# Substitutions in a nanobody against ribosomal protein uL24

The target was large ribosomal subunit protein uL24 from Finegoldia magna.

Target sequence: MKIKNGDTVIVISGKDKGKTGNVIEVLAKKNKVVVEGVNIVTKHQKANGRGVESGLIKKEAPIDVSNVMYYDAKNKKGTRLGYKFEDGKKVRFMKSNNETIK

Starting nanobody sequence: QVQLVESGGGLVQAGGSLRLSCAASGRTYRLYIMGWYRQAPGKQRELVAAIYRLDDTAYGDFVKGRFTISRGNAKNTVYLQMNSLSVEDTAVYYCAAEKHGYGSDNYPGEGNADYWGQGTQVTVSS

Backbone model:
Amino acid sequence: MKIKNGDTVIVISGKDKGKTGNVIEVLAKKNKVVVEGVNIVTKHQKANGRGVESGLIKKEAPIDVSNVMYYDAKNKKGTRLGYKFEDGKKVRFMKSNNETIK
Amino acid sequence: QVQLVESGGGLVQAGGSLRLSCAASGRTYRLYIMGWYRQAPGKQRELVAAIYRLDDTAYGDFVKGRFTISRGNAKNTVYLQMNSLSVEDTAVYYCAAEKHGYGSDNYPGEGNADYWGQGTQVTVSS
């Protein structure tokens, strides 16, 4: 999966279309990502036997990686990513302008 | 690697207040449940307070409204405001960071934090 933790992405489909956010978790085996501020759900946190109070917590739930693109903030647009080699090392690049992502 | 540094511990009289701070390296705020735990000698480590990514909080039952966890606006810093302290609050207080991924059943208070600070002593005198 070309999208990595810490990347900024834009949602390109679904209820959160147009939102941007940082990737906080990649679920590579499921082709899903968790994106800050995107697909927020409420979970019921039950009290446990260790004396912690029960309650409701909000968290971002995974979305399919096909619903996002890497966000080029400089040009304010989403882009697909490719791989290329620089100095013998495999690096990611933005297909929109061929610029390397460090 | 995440580094956590606690400060603000010390000696305080019963009924008094202390404010603990935890400075975290990197982008810990964005990735982790931040928490405060405490351990008195001969006792198990127990959750005092936790704050989730989206600012929901959880507290140990013994807190009973006396303590408040919060975070700094512009920094990777988490605070614990402790009011109405009693001698039973005497312990080493640890800052902790626990990854809260959607694909795990992480729950604050289970002692599964990924990173721990070295702790700060709080001593409450009568």

Every structure and binding outcome here was a prediction from a modelled interface, and none was measured.

1. The first mutant put histidine in place of Tyr52 and phenylalanine in place of Leu54, both in the nanobody's CDR2 (residues are numbered sequentially along each chain). Tyr52 had hydrogen-bonded to target Gln45 and rested against Ile57, while Leu54 had lain against target Ile40, Lys58, Lys59 and Glu60. The mutant was predicted to bind far more weakly than the starting design, which remained the incumbent. No reliable pose emerged. The shorter histidine may have failed to reach tyrosine's partners, though neither substitution was tested alone.

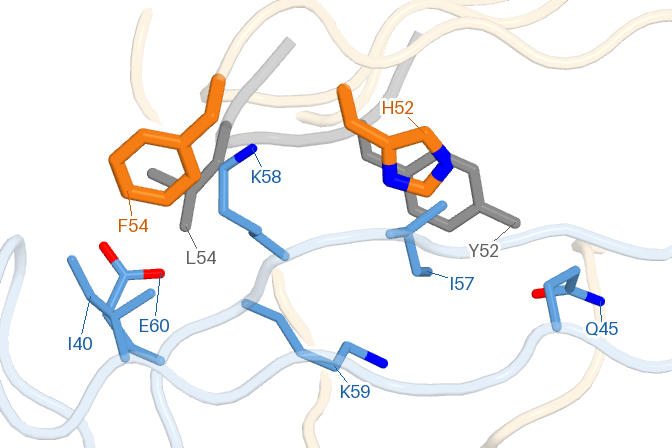
Phenylalanine in place of Leu54 and histidine in place of Tyr52, with old side chains gray, new ones orange, and target Ile40, Gln45 and Ile57 to Glu60 blue. The close-ups each come from a single predicted structure, whose polar contacts are dashed; the description keeps to bonds found in a majority of the models.

2. Next came glutamate in place of Asp56, lysine in place of Ala58 and, in CDR3, arginine in place of Tyr107. Asp56 had touched target Ile57 and held Lys58 by a salt bridge and a hydrogen bond to its backbone. Ala58 had grazed target Val52, and Tyr107 had covered target Gln45, Lys46, Asn48 and Val52, bonding to the Lys46 backbone. Predicted binding was much weaker, and the complex could not be placed with confidence. The longer CDR2 side chains possibly fitted poorly so near the target.

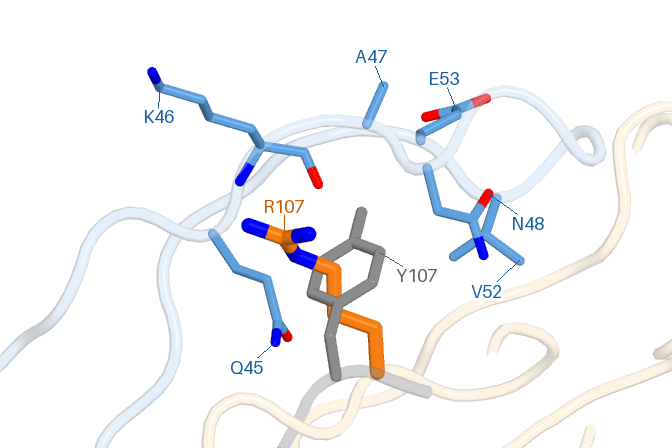
Arginine in place of Tyr107, beside target Gln45, Lys46, Asn48 and Val52.

3. This mutant carried tryptophan in place of Arg30, histidine in place of Gly101 and valine in place of Tyr107. Arg30, in CDR1, had only brushed target Ile24 and Glu36, as Gly101 had target Glu25 and Lys59. Tyr107 had spanned the target loop around Lys46. The mutant was predicted to bind about as tightly as the incumbent and was set aside. Trp30 settled on target Asn22 and Ile24, His101 made little contact, and Val107 kept only target Val52. Binder Tyr59 lost its backbone bond to target Glu53. Gains and losses may have cancelled.

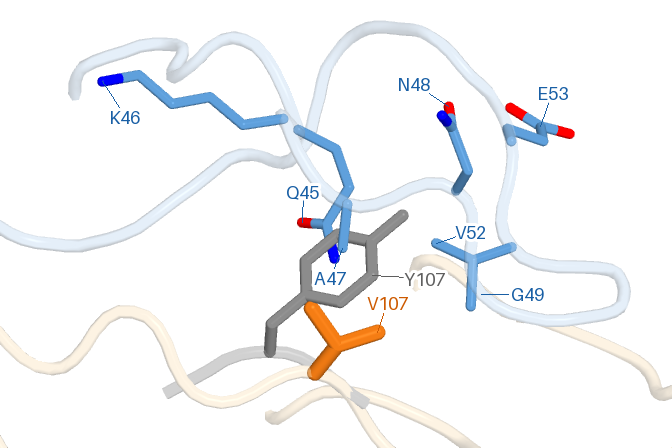
Valine in place of Tyr107, with target Gln45, Lys46, Asn48 and Val52.

4. Isoleucine in place of Arg53 was combined with glutamate in place of Leu54 and tyrosine in place of Pro108. Arg53 had leaned on target Ile24 and formed salt bridges with Glu36 and Glu60. Leu54 had sat against target Ile40 and Lys58 to Glu60, and Pro108 had skimmed target Gln45 and Val52. The combination was predicted to bind far more weakly and gave no dependable pose. One plausible cost was putting a negative charge beside the target's nonpolar Ile40 and acidic Glu60.

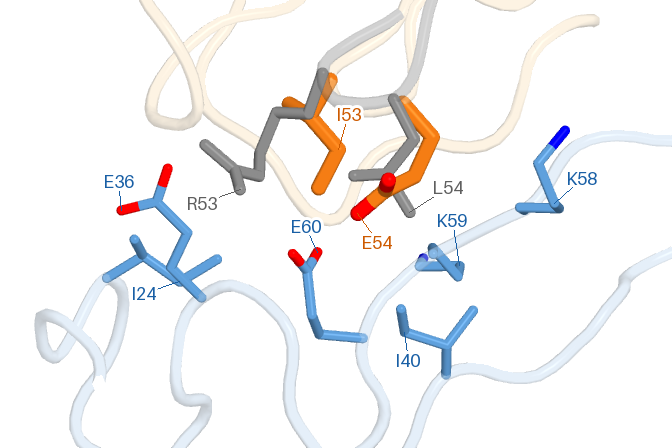
Glutamate in place of Leu54 and isoleucine in place of Arg53, overlaid on the incumbent's pose near target Ile24, Glu36, Ile40 and Glu60.

5. The substitutions here were tryptophan in place of Arg53, the partner of target Glu36 and Glu60, and aspartate in place of Glu110, which had scarcely reached target Asn48 and Arg50. Predicted binding was essentially unchanged, so the incumbent stayed. Trp53 lay against target Ile57 and Lys59, Asp110 remained peripheral, and binder Arg30 picked up a salt bridge to target Glu60. These new contacts may have compensated for those of Arg53.

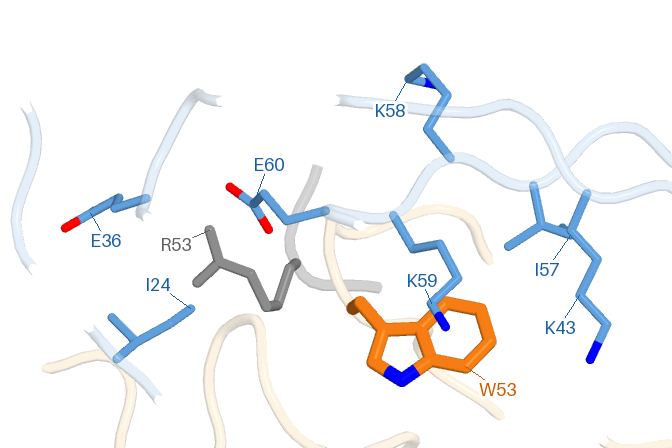
Tryptophan in place of Arg53, among target Ile24, Glu36, Ile57, Lys59 and Glu60.

6. Tyrosine went in place of Arg53, glutamate in place of Asp56 and leucine in place of Gly109. The old residues had, respectively, paired with target Glu36 and Glu60, gripped target Lys58, and made a backbone hydrogen bond to target Arg50. This mutant was predicted to bind much more weakly. Without a trustworthy pose the cause stayed unclear, although each substitution altered a residue that had made a polar contact.

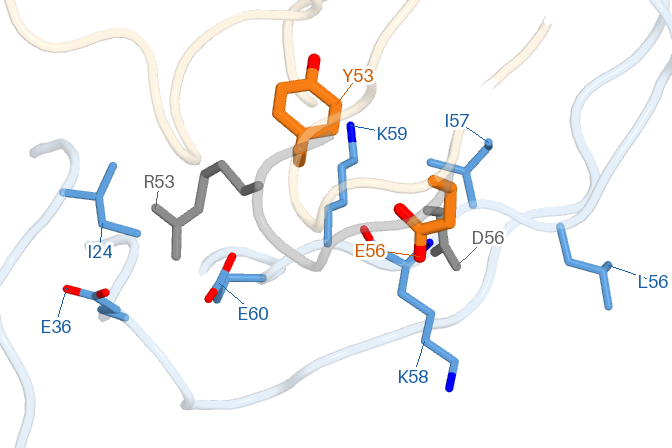
Glutamate in place of Asp56 and tyrosine in place of Arg53, facing target Glu36, Ile57, Lys58 and Glu60.

7. Histidine in place of Tyr52 returned, now with leucine in place of Pro108. The tyrosine had engaged target Gln45 and Ile57, whereas the proline had only lightly met target Gln45 and Val52. The pair was predicted to bind more weakly, and its placement was uncertain. Both His52 mutants had now lost ground, suggesting that tyrosine's reach and hydroxyl mattered, although each carried a second substitution.

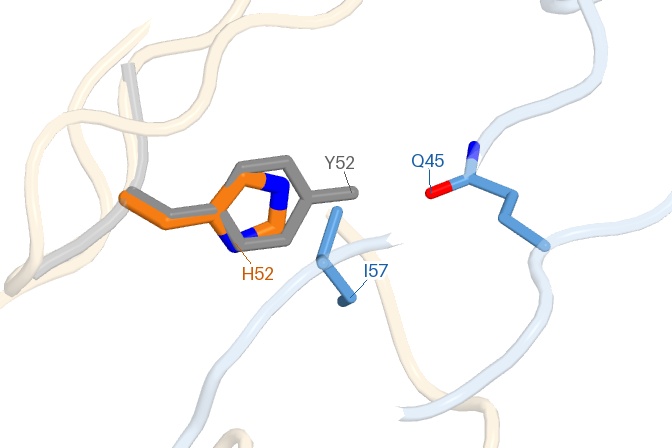
Histidine in place of Tyr52, next to target Gln45 and Ile57.

8. This mutant had isoleucine in place of Leu31, which had rested on target Ile24, and arginine in place of Tyr107, which had covered target Gln45, Lys46, Asn48 and Val52. It was predicted to bind more tightly and became the incumbent. Arg107 kept the bond to the target's Lys46 backbone and lay along Gln45 and Asn48, while Ile31 made no lasting contact. The pose shifted, bringing binder Tyr29 onto target Asn5 and Gly6, and binder Tyr32 onto target Lys59. In exchange, binder Leu47 left target Val52, and binder Tyr59 and Asp61 lost backbone bonds to target Glu53 and Gly51. The gain may have come from engaging the CDR1 tyrosines, but neither substitution could be credited alone.

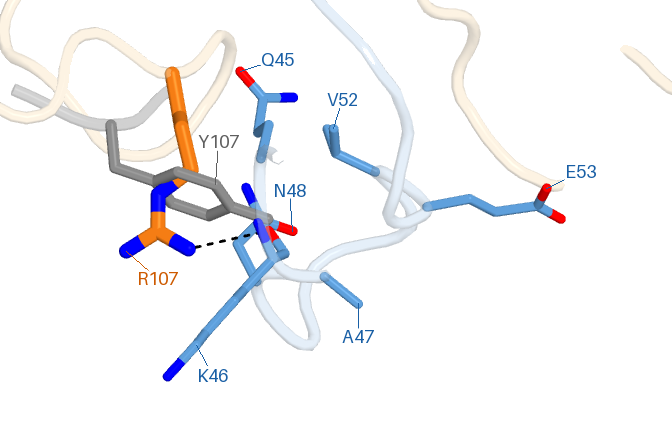
Arginine in place of Tyr107, alongside target Gln45 to Asn48 and Val52.

9. Asparagine in place of Tyr32 was paired with glutamate in place of Asp56. Tyr32 had pressed against target Lys59, and Asp56 had held target Ile57 and Lys58. Compared with the new incumbent, the mutant was predicted to bind far more weakly. Asn32 found no stable partner, Glu56 kept target Ile57 but lost its bonds to Lys58, and binder Leu54 slipped off target Glu60. Asparagine was probably too small to replace the ring, and glutamate's extra methylene may have misplaced an otherwise identical charge.

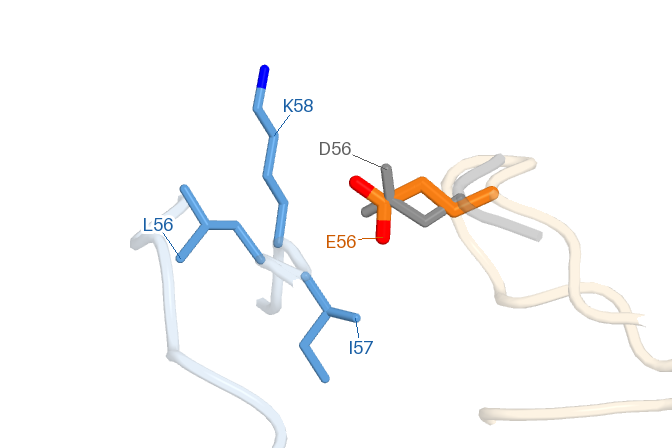
Glutamate in place of Asp56, by target Leu56, Ile57 and Lys58.

10. Phenylalanine in place of Tyr29 came with glycine in place of Arg53 and phenylalanine in place of Gly101. Tyr29 had contacted target Asn5 and Gly6, Arg53 had touched target Ile24 and paired with Glu36, and Gly101 had just reached target Glu25. Much weaker binding was predicted, with no well-defined complex to inspect. Removing the side chain at binder position 53 may have cost packing and loosened CDR2, but the phenylalanines could also have contributed.

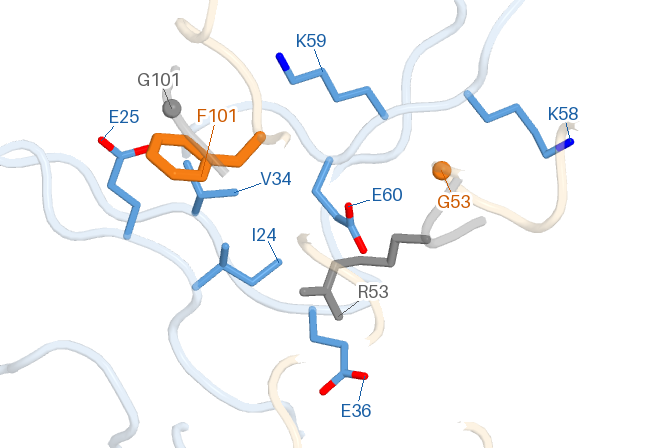
Phenylalanine in place of Gly101 and glycine in place of Arg53, overlaid on the incumbent's pose near target Ile24, Glu25, Glu36 and Lys59.

11. The next mutant put tryptophan in place of Arg30, which had no persistent contact, and serine in place of His100, which had lain on target Ile24 and Val34 and hydrogen-bonded to Glu25. It was predicted to bind about as well as the incumbent and was not kept. Ser100 preserved the hydrogen bond without the packing, Trp30 grazed target Asn5 and Ile24, and binder Arg53 lost its salt bridge to target Glu36. Histidine's packing and that bridge apparently added little.

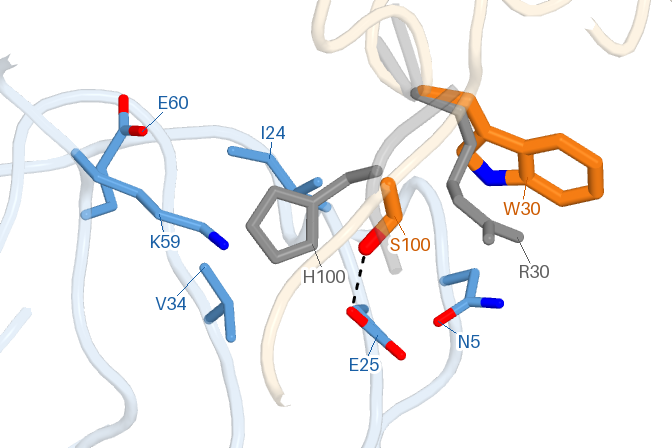
Serine in place of His100 and tryptophan in place of Arg30, with target Asn5, Ile24, Glu25 and Val34.

12. The same positions then received serine in place of the unengaged Arg30 and tyrosine in place of His100, the neighbour of target Ile24, Glu25 and Val34. Tighter binding was predicted, and both substitutions were carried forward. Ser30 had no steady partner, but Tyr100 spread across target Ile24, Glu25, Val34 and Lys59 and bonded to the Glu60 backbone. New hydrogen bonds joined binder Tyr32 to the target's Lys58 backbone, and binder Asn106 and the Gly101 backbone to target Lys59. Binder Arg53 and Leu54 lost target Glu36 and Glu60, respectively. The larger ring probably filled this partly nonpolar patch better, although a contribution from Ser30 could not be excluded.

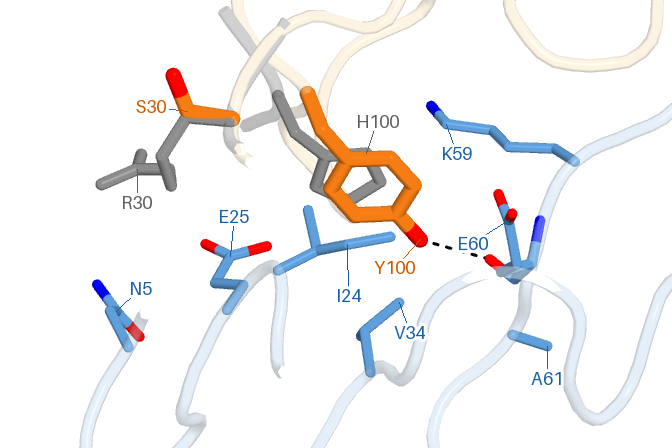
Tyrosine in place of His100 and serine in place of Arg30, with target Ile24, Glu25, Val34, Lys59 and Glu60.

13. Phenylalanine in place of Leu54 was tried with glutamate in place of Asp56. Leu54 had touched target Ile40, Lys58 and Lys59, and Asp56 had met target Ile57 and both the backbone and charge of Lys58. The mutant was predicted to bind far more weakly. Phe54 reached only target Ile40 and Lys58, and Glu56 kept the backbone bond but not the salt bridge. Binder Tyr29 left target Asn5 and Gly6, and binder Tyr32 lost its hydrogen bond. Although binder Arg53 regained target Glu36, binder Asp61 approached the like-charged target Glu53. The combined bulk in CDR2 may have disturbed the seating of the whole nanobody.

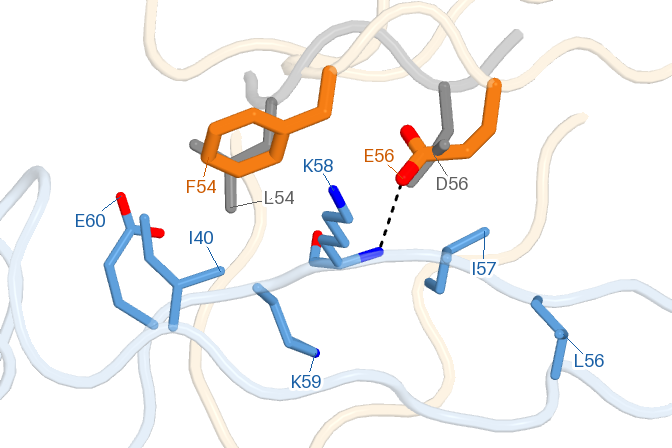
Phenylalanine in place of Leu54 and glutamate in place of Asp56, against target Ile40 and Leu56 to Glu60.

14. Glycine went in place of Asp56, the partner of target Ile57 and Lys58, and histidine in place of Tyr100, which had covered the target patch around Ile24 and Val34. This design was predicted to bind more weakly. Gly56 made no consistent contact, while His100 retained most of tyrosine's contacts but not target Glu25. Binder Arg53 also left target Ile24, and binder Asp61 left target Gly51. Losing aspartate's hold seemed a likely cost, perhaps compounded by the smaller ring.

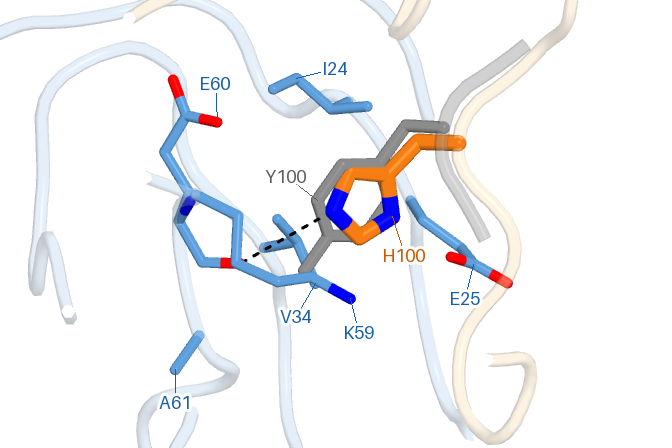
Histidine in place of Tyr100, near target Ile24, Glu25, Val34, Lys59 and Glu60.

15. This mutant combined phenylalanine in place of Leu54 with glutamine in place of both Gly101 and Asn106. Leu54 had rested on target Ile40, Lys58 and Lys59, and the other two had hydrogen-bonded to that same Lys59. Predicted to bind more tightly, it became the incumbent. Both glutamines preserved those bonds, and Phe54 added target Glu60 to leucine's contacts. Binder Tyr29, Tyr52 and Tyr100 gained packing against target Ile24, Val52 and Glu60, respectively. Binder Tyr29 left target Asn5, binder Arg53 left target Ile24, and binder Asp56 lost its salt bridge. Broader aromatic packing plausibly outweighed these losses. Phe54 was evidently acceptable here, which cast suspicion on its earlier companions, His52 and Glu56.

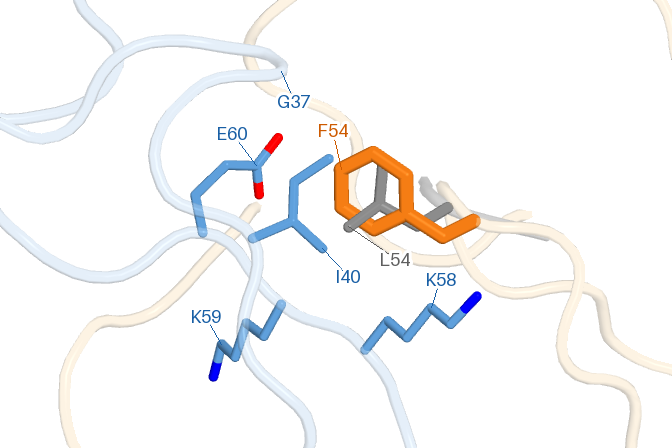
Phenylalanine in place of Leu54, among target Gly37, Ile40, Lys58, Lys59 and Glu60.

16. Histidine in place of Tyr100 and tyrosine in place of Arg107 restored two starting residues. Tyr100 had contacted target Ile24, Val34, Lys59 and Glu60, and Arg107 had hydrogen-bonded to target Asn48 and the backbones of Lys46 and Gly49. The mutant was predicted to bind much more weakly. His100 merely brushed target Glu25, and Tyr107 lay on target Lys46 and Asn48 without those bonds. The pose moved, pulling binder Tyr29 off target Gly6, Asn22 and Ile24, although binder Asp56 recovered its salt bridge and binder Asp61 returned to target Gly51. Together, Tyr100 and Arg107 seemed to support the pose that engaged CDR1.

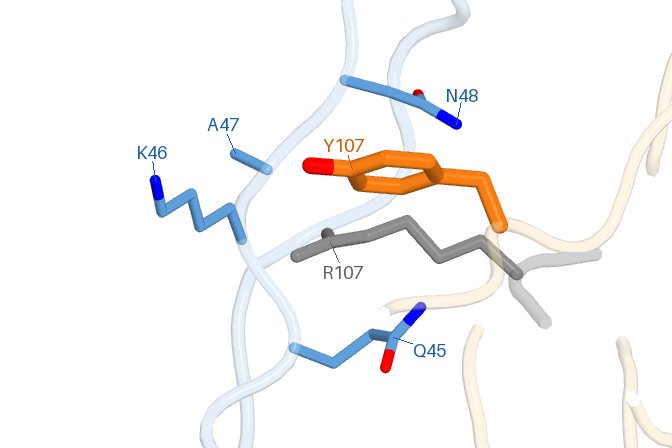
Tyrosine in place of Arg107, with the incumbent overlaid on the mutant's pose beside target Gln45 to Asn48.

The best design was mutant 15, predicted to bind far more tightly than the start. It carried the substituted residues Ser30, Ile31, Phe54, Tyr100, Gln101, Gln106 and Arg107, and its interface was modelled with confidence.

Final sequence: QVQLVESGGGLVQAGGSLRLSCAASGRTYSIYIMGWYRQAPGKQRELVAAIYRFDDTAYGDFVKGRFTISRGNAKNTVYLQMNSLSVEDTAVYYCAAEKYQYGSDQRPGEGNADYWGQGTQVTVSS

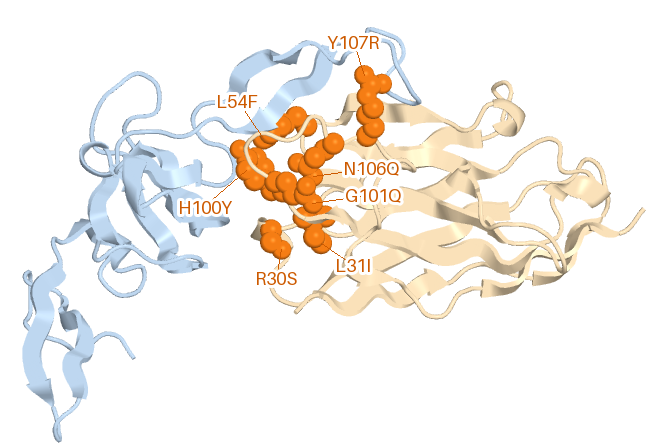
The whole final complex, with the target pale blue, the nanobody pale orange and side chains that differ from the start as orange spheres.

The predictions favored a binder that surrounded the target strand from Ile57 to Glu60 with aromatic rings and hydrogen bonds. Binder Tyr100 covered target Ile24 and Val34 while bonding to the Glu60 backbone, and binder Phe54 lay against the strand and target Ile40. Binder Tyr32 and Tyr52 shared target Ile57, each adding a hydrogen bond, and binder Gln101, Ser104 and Gln106 bonded to target Lys59. Binder position 56 seemed to need a short aspartate directed at the target's Lys58 backbone, with the salt bridge dispensable. Beyond the strand, the preferred pose had binder Tyr29 on target Gly6, Asn22 and Ile24, and a long hydrogen-bond donor, binder Arg107, at the target's Lys46 to Gly49 loop.

The predictions disfavored every binder with glutamate or glycine at 56, histidine at 52, glutamate at 54 or asparagine at 32, and every return from tyrosine to histidine at 100. Position 53 tolerated tryptophan as an alternative to arginine, whereas isoleucine, tyrosine and glycine appeared only in mutants predicted to bind far more weakly. Because every mutant combined substitutions, these preferences remained inferences, best supported where they recurred with different partners.